Biochemist: The target is the protein component of ribonuclease P from Bacteroides sp., and the binder is an 80-residue minibinder.

Target sequence: MSTKQTLSKDERLKSSLGIEDLLKNGHTESGFPLKIFWSYSGDSRQKSPVRVAVLVPRRKFKRAVDRNLMKRRIREAYRLNKNLIYEPLAERNLNISLIILFLSDEFISFERLESGMQVLLLRLVKKLS

Starting binder: MSERTRKIIRILVKGLDKMDKNIEKKKKEGASLEEIIEDLKKIALKVVAPLIKNGASKDEVIKRASVLIALIREIEDESQ

Folding the sequences together gives this model.
Amino acid sequence: MSTKQTLSKDERLKSSLGIEDLLKNGHTESGFPLKIFWSYSGDSRQKSPVRVAVLVPRRKFKRAVDRNLMKRRIREAYRLNKNLIYEPLAERNLNISLIILFLSDEFISFERLESGMQVLLLRLVKKLS
Amino acid sequence: MSERTRKIIRILVKGLDKMDKNIEKKKKEGASLEEIIEDLKKIALKVVAPLIKNGASKDEVIKRASVLIALIREIEDESQ
Repeated sequence: MSTKQTLSKDERLKSSLGIEDLLKNGHTESGFPLKIFWSYSGDSRQKSPVRVAVLVPRRKFKRAVDRNLMKRRIREAYRLNKNLIYEPLAERNLNISLIILFLSDEFISFERLESGMQVLLLRLVKKLS
Repeated sequence: MSERTRKIIRILVKGLDKMDKNIEKKKKEGASLEEIIEDLKKIALKVVAPLIKNGASKDEVIKRASVLIALIREIEDESQ
């Protein structure tokens, strides 16, 4: 029996204007092969502690199939490690919006994606109010 | 259950913070790459015991060692 192990609709950051604002004004942390942009959410309708978008720049990966593959792998690394941020956010009654940007122009192993993800999420937790 | 998880996360954040601060300090002092790596290994070892004491499984301890690996790789990449 296959169960889809993806991020729910409530966990996704979908607004183009919201994404643009976060890229321009958000807090940042870097840790190759990833960079994050984040801010506290003032949206009272947000049902999940985190709304996340994954970006793989077209300039670095020209083929759509490659970009979609990397997005899926990054989302999976996030999904498996999101509890690192969910618990501290719940403890503090905080919600955030988050962008995860892929920095590499090459495919990166899942092991390395997951390692970088853990570092970035823990650095984010360190900076929470 | 949530309390245990939050405790484990605090241990990890504290260890990561100590690693980041040690790297910054040692680079400012002009320490060698080898000295910095050795310090990070010591900090990582000190993280393991509290994780186990607070209920982290063997698999979770191994998974969280990735934090150390990522930091060591960043330092090694800089030395190329």

What is the site like?

Structural biologist: It is mostly helical, with the target's nonpolar L84, P88, V119, L122 and V125 bordered by acidic E87 and E91 and basic R112, R123 and K126. Binder helices 1 and 3 lie against it. All structures and binding outcomes here are computed, not measured.

Biochemist: The first trial is A70F in binder helix 3, where alanine rests against target S115. Is it predicted to strengthen or weaken binding?

Structural biologist: To strengthen it greatly. The ring keeps S115 and reaches target G31, G116 and V119, probably filling space left open by the glycines. This becomes the running best.

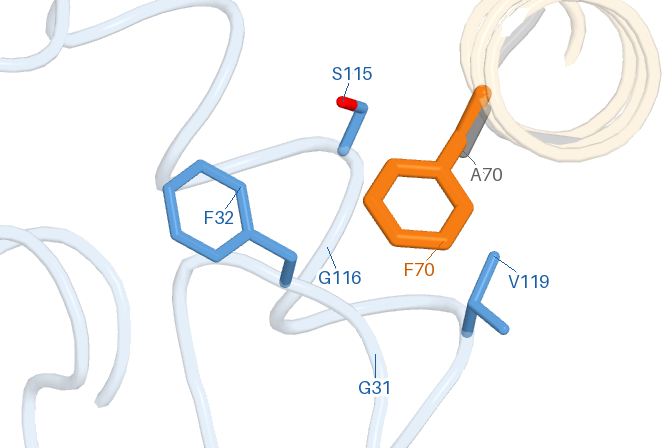
A70F, with the old side chain gray, the new one orange, and target G31, F32, S115, G116 and V119 blue. Each close-up shows one of several predicted models, with close polar atoms joined by dashes; the description keeps to bonds found in a majority of the models.

Biochemist: Binder D77, on helix 3, now only grazes target R112. Which way does D77E shift affinity?

Structural biologist: Downward, in the prediction. The longer side chain forms a salt bridge with R112, but binder V67 loses target Q118, so the bridge may come at the expense of packing.

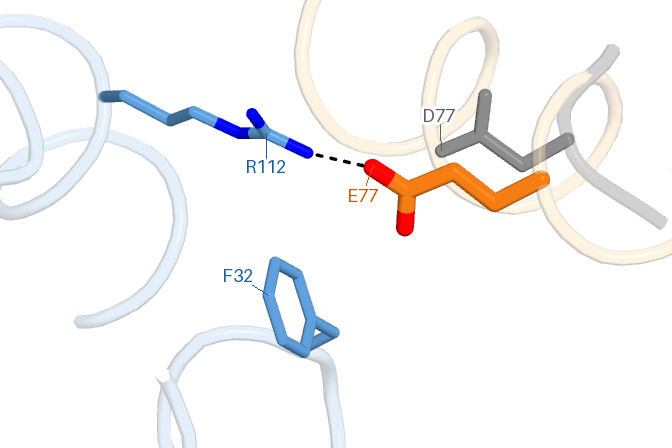
D77E beside target F32 and R112.

Biochemist: Binder L16, on helix 1, lies against target V119 and L122. Does the binder attach better after L16I?

Structural biologist: No, it is predicted to attach far less well. Isoleucine keeps L122 but loses V119, suggesting that branching nearer the backbone fits this patch poorly.

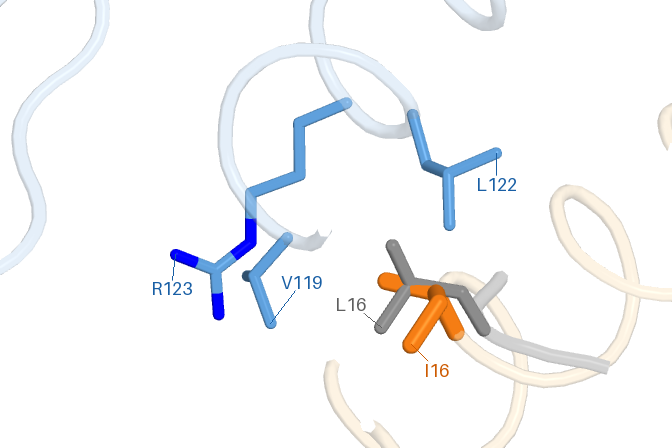
L16I with target V119, L122 and R123.

Biochemist: Binder I9, on helix 1, touches target L84, E87 and P88, while binder S66, on helix 3, meets S115 and hydrogen-bonds to Q118. What is the impact of I9F with S66E?

Structural biologist: Strongly negative, most likely. The variant cannot be placed reliably on the target, so its contacts are unknown. Either larger side chain might crowd the interface.

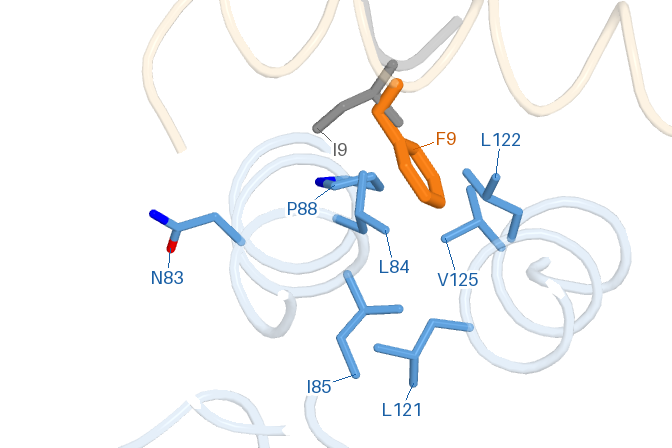
I9F, overlaid on the earlier design's pose, with target L84, P88, L122 and V125.

Biochemist: Binder E35, on helix 2, has no consistent target contact. Would E35D make binding worse or better?

Structural biologist: Much worse, as modelled. Aspartate makes no lasting contact either, yet binder F70 loses target G31 and V119. The contacts don't explain this distant effect.

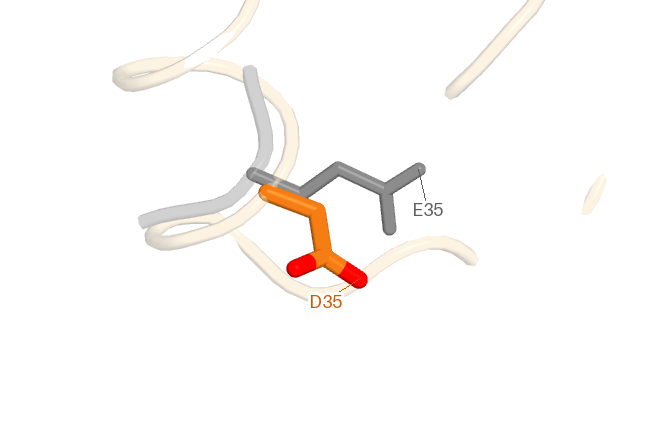
E35D, with no target residue near enough to show.

Biochemist: On helix 3, binder S66 contacts target S115 and Q118, and binder E74 forms a salt bridge with target R123. Is S66G with E74Q predicted to strengthen or weaken binding?

Structural biologist: To strengthen it. Glycine only brushes S115 and Q118, and glutamine gives up the bridge, so the contacts offer no clear reason, and neither substitution can be credited alone. Both join A70F in the running best.

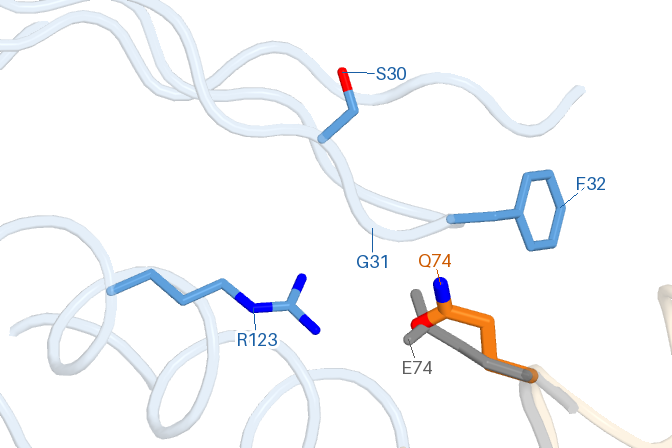
E74Q with target S30, G31, F32 and R123.

Biochemist: Binder F70 covers target G31, S115, G116 and V119. In which direction does F70M move affinity?

Structural biologist: Predicted affinity drops sharply. Methionine touches target R112 and S115 but abandons the rest. A flexible chain apparently cannot replace the broad, flat ring.

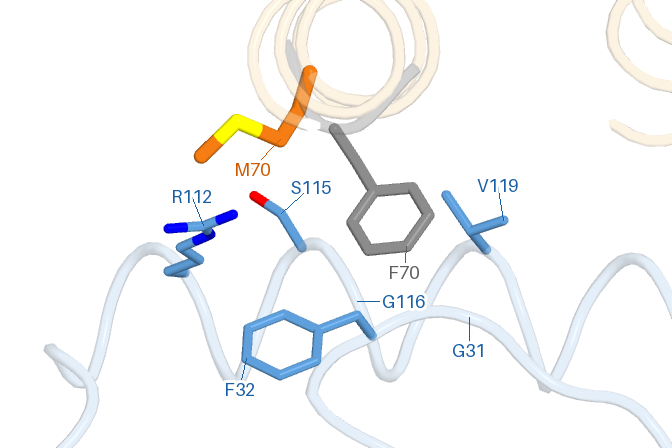
F70M among target G31, F32, R112, S115, G116 and V119.

Biochemist: Binder D17, on helix 1, rests against target K126 and forms a salt bridge with it. Is attachment better after D17S?

Structural biologist: No, it is expected to be far poorer. Serine still touches K126 but cannot pair with its charge, which is the likely cost, even though binder D20 picks up a bridge to that lysine.

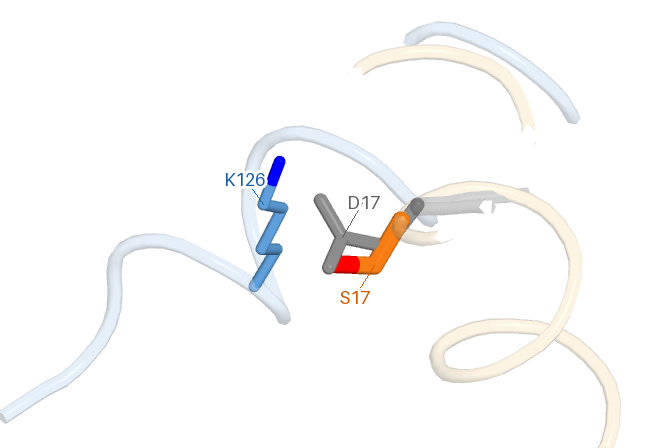
D17S beside target K126.

Biochemist: Binder K63, on helix 3, pairs with target E114 and hydrogen-bonds to the L80 backbone, while its own backbone bonds to target Q118. How would you describe the impact of K63Y?

Structural biologist: Very negative, by prediction. Tyrosine lies against E114 and Q118 and hydrogen-bonds to both, which probably cannot make up for the lost salt bridge and L80 bond.

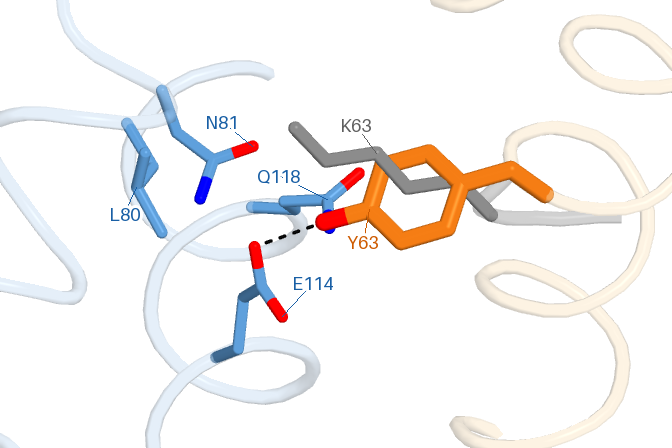
K63Y with target L80, N81, E114 and Q118.

Biochemist: Binder D17 pairs with target K126, whereas binder K41, on helix 2, has no stable target contact. Would D17S with K41Q be worse or better?

Structural biologist: Far worse for predicted binding. Serine scarcely reaches K126, and Q41 stays off the target. Given the result for D17S alone, the missing salt bridge could be explanation enough.

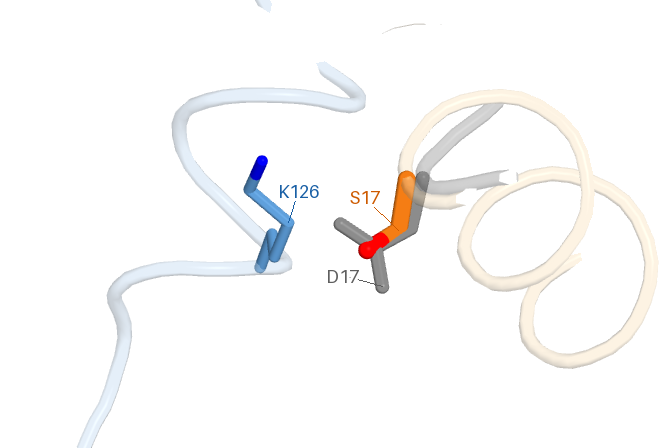
D17S in the double variant, with target K126.

Biochemist: Binder D77 still only skims target R112. On the present running best, is D77E predicted to strengthen or weaken binding?

Structural biologist: To weaken it greatly. The R112 bridge forms again, but binder L16 loses target V119 and binder K63 loses target L80. Making that bridge may shift how the binder sits.

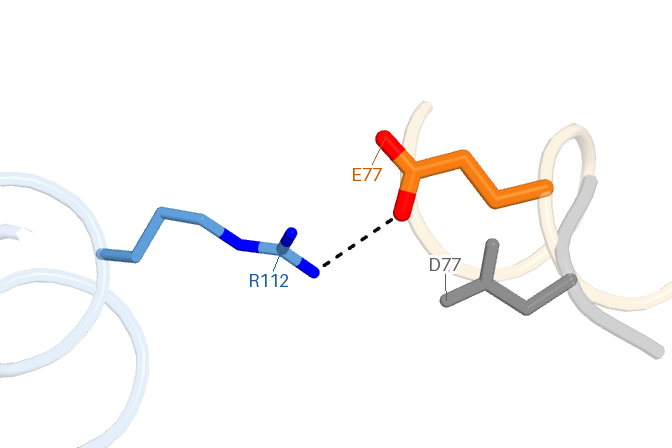
D77E next to target R112.

Biochemist: Binder R73, on helix 3, forms a salt bridge with target E111 and lies against the like-charged R112. Which way does R73Q shift affinity?

Structural biologist: Neither way; predicted affinity is about unchanged. Glutamine just brushes R112, so losing an attraction and a repulsion together may cancel out. The running best keeps R73.

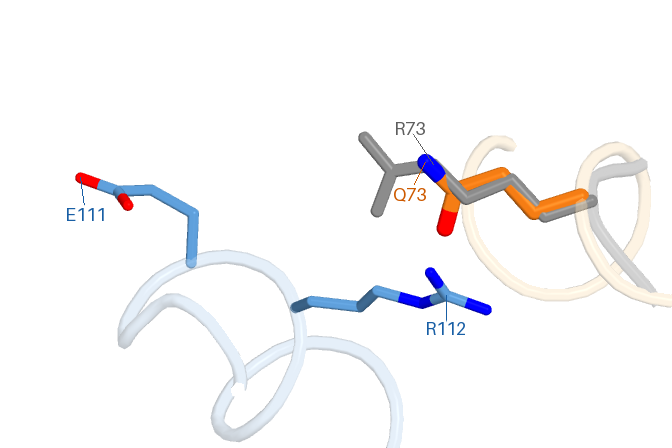
R73Q with target E111 and R112.

Biochemist: Binder L16 still contacts target V119 and L122. Does this running best attach better with L16I?

Structural biologist: No, modelled attachment is much weaker. Again isoleucine holds only L122. The same result in both backgrounds suggests that leucine's shape matters, since the two side chains are similarly hydrophobic.

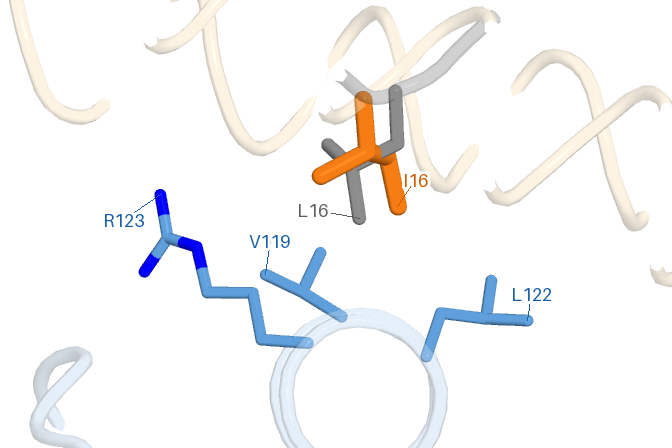
L16I near target V119, L122 and R123.

Biochemist: Binder G66 lightly touches target S115 and Q118. What impact does G66A have?

Structural biologist: A large negative one is predicted. Alanine grazes only S115. There may be little room for even a methyl group here, though the contacts don't establish that.

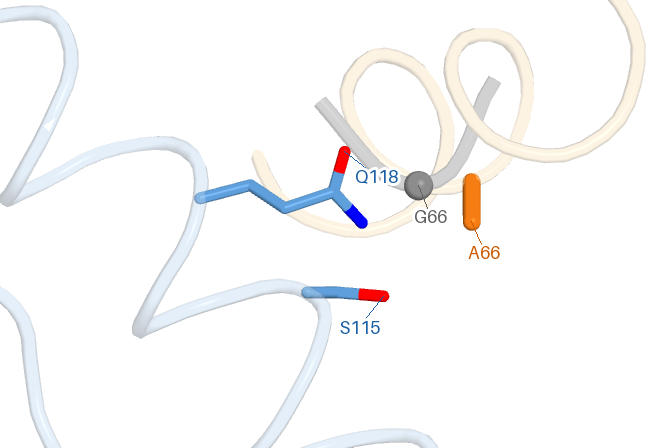
G66A beside target S115 and Q118.

Biochemist: Binder L45, on helix 2, has no regular target contact, and binder D77 hardly reaches target R112. Would L45A with D77E make binding worse or better?

Structural biologist: Much worse, as computed. A45 stays off the target and E77 bridges to R112, with the V119 and L80 contacts lost as before. D77E fares badly by itself, so the part played by L45A is unclear.

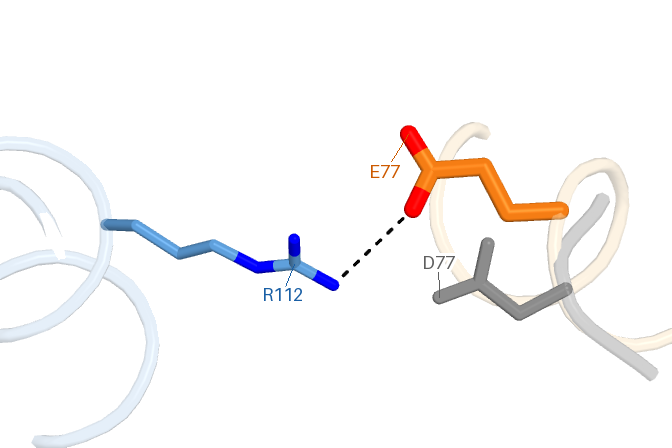
D77E in the double variant, with target R112.

Biochemist: Binder K18, on helix 1, makes no persistent target contact, and binder V67, on helix 3, sits against target V119. Is K18E with V67A predicted to strengthen or weaken binding?

Structural biologist: To weaken it. E18 finds no target partner, A67 meets S115 and Q118 in place of V119, and binder F70 loses G31. The smaller side chain may let helix 3 settle differently, but the substitutions aren't separated.

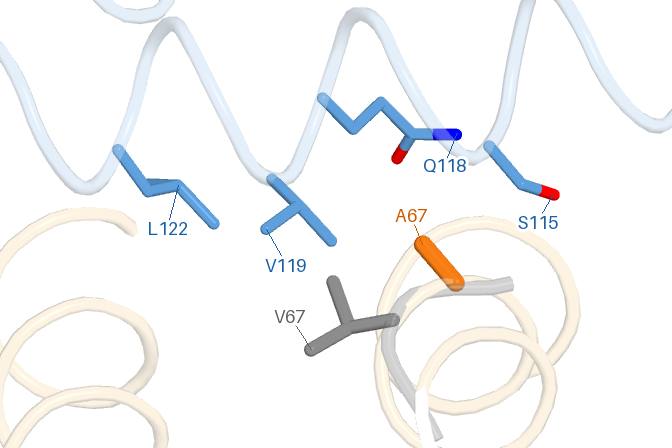
V67A with target S115, Q118, V119 and L122.

Biochemist: Binder I9 lies against target L84, E87 and P88, and binder V67 against V119. Where does I9L with V67A take affinity?

Structural biologist: Steeply downward, in the prediction. L9 keeps L84 and P88 but loses E87, A67 trades V119 for Q118, and binder R10 loses its bridge to target E91. Both helices may fit less snugly, though neither substitution can be blamed alone.

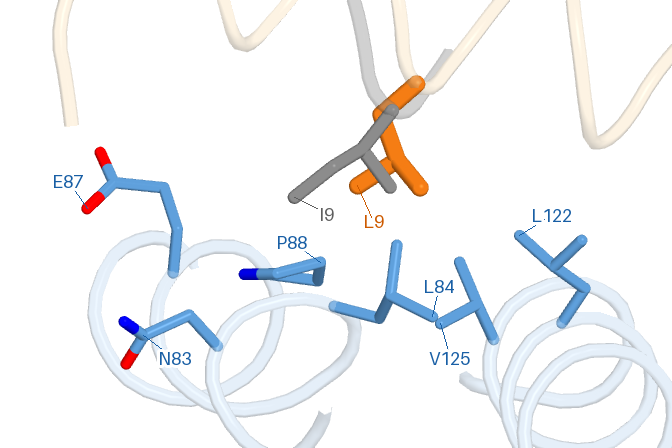
I9L with target L84, E87, P88, L122 and V125.

Biochemist: Which design is best overall?

Structural biologist: The one carrying S66G, A70F and E74Q. It is predicted to bind far better than the start, and its interface is modelled with confidence.

Final binder: MSERTRKIIRILVKGLDKMDKNIEKKKKEGASLEEIIEDLKKIALKVVAPLIKNGASKDEVIKRAGVLIFLIRQIEDESQ

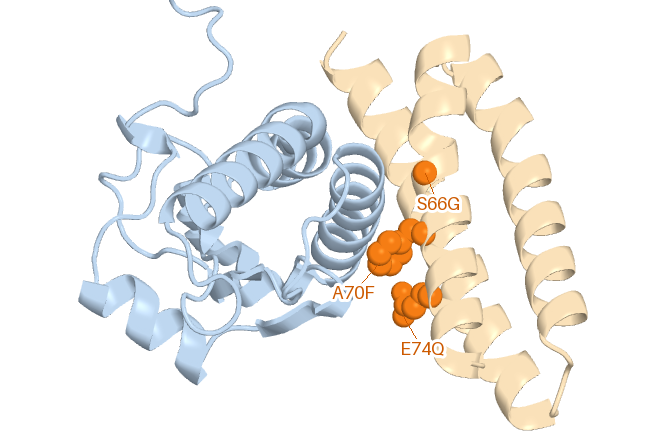
The final complex, with the target pale blue, the binder pale orange, and S66G, A70F and E74Q marked by orange spheres.

Biochemist: So what does this target want from a binder?

Structural biologist: The predictions favor a closely fitted nonpolar center. That means an aromatic ring at binder position 70, over target G31, S115, G116 and V119, and leucine at 16, against V119 and L122. Glycine is preferred to alanine at 66. Binder I9 and V67 also seem worth keeping, though that evidence comes only from paired substitutions.

Around that center, they favor an acidic residue at binder position 17 for target K126, and lysine at 63 for target E114 and the L80 backbone. Binder position 73 accepts either arginine or glutamine.

They argue against methionine at 70, isoleucine at 16, serine at 17, tyrosine at 63 and glutamate at 77, despite the salt bridge that glutamate adds. Even a conservative substitution away from the interface, such as E35D in the binder, can carry a large predicted cost.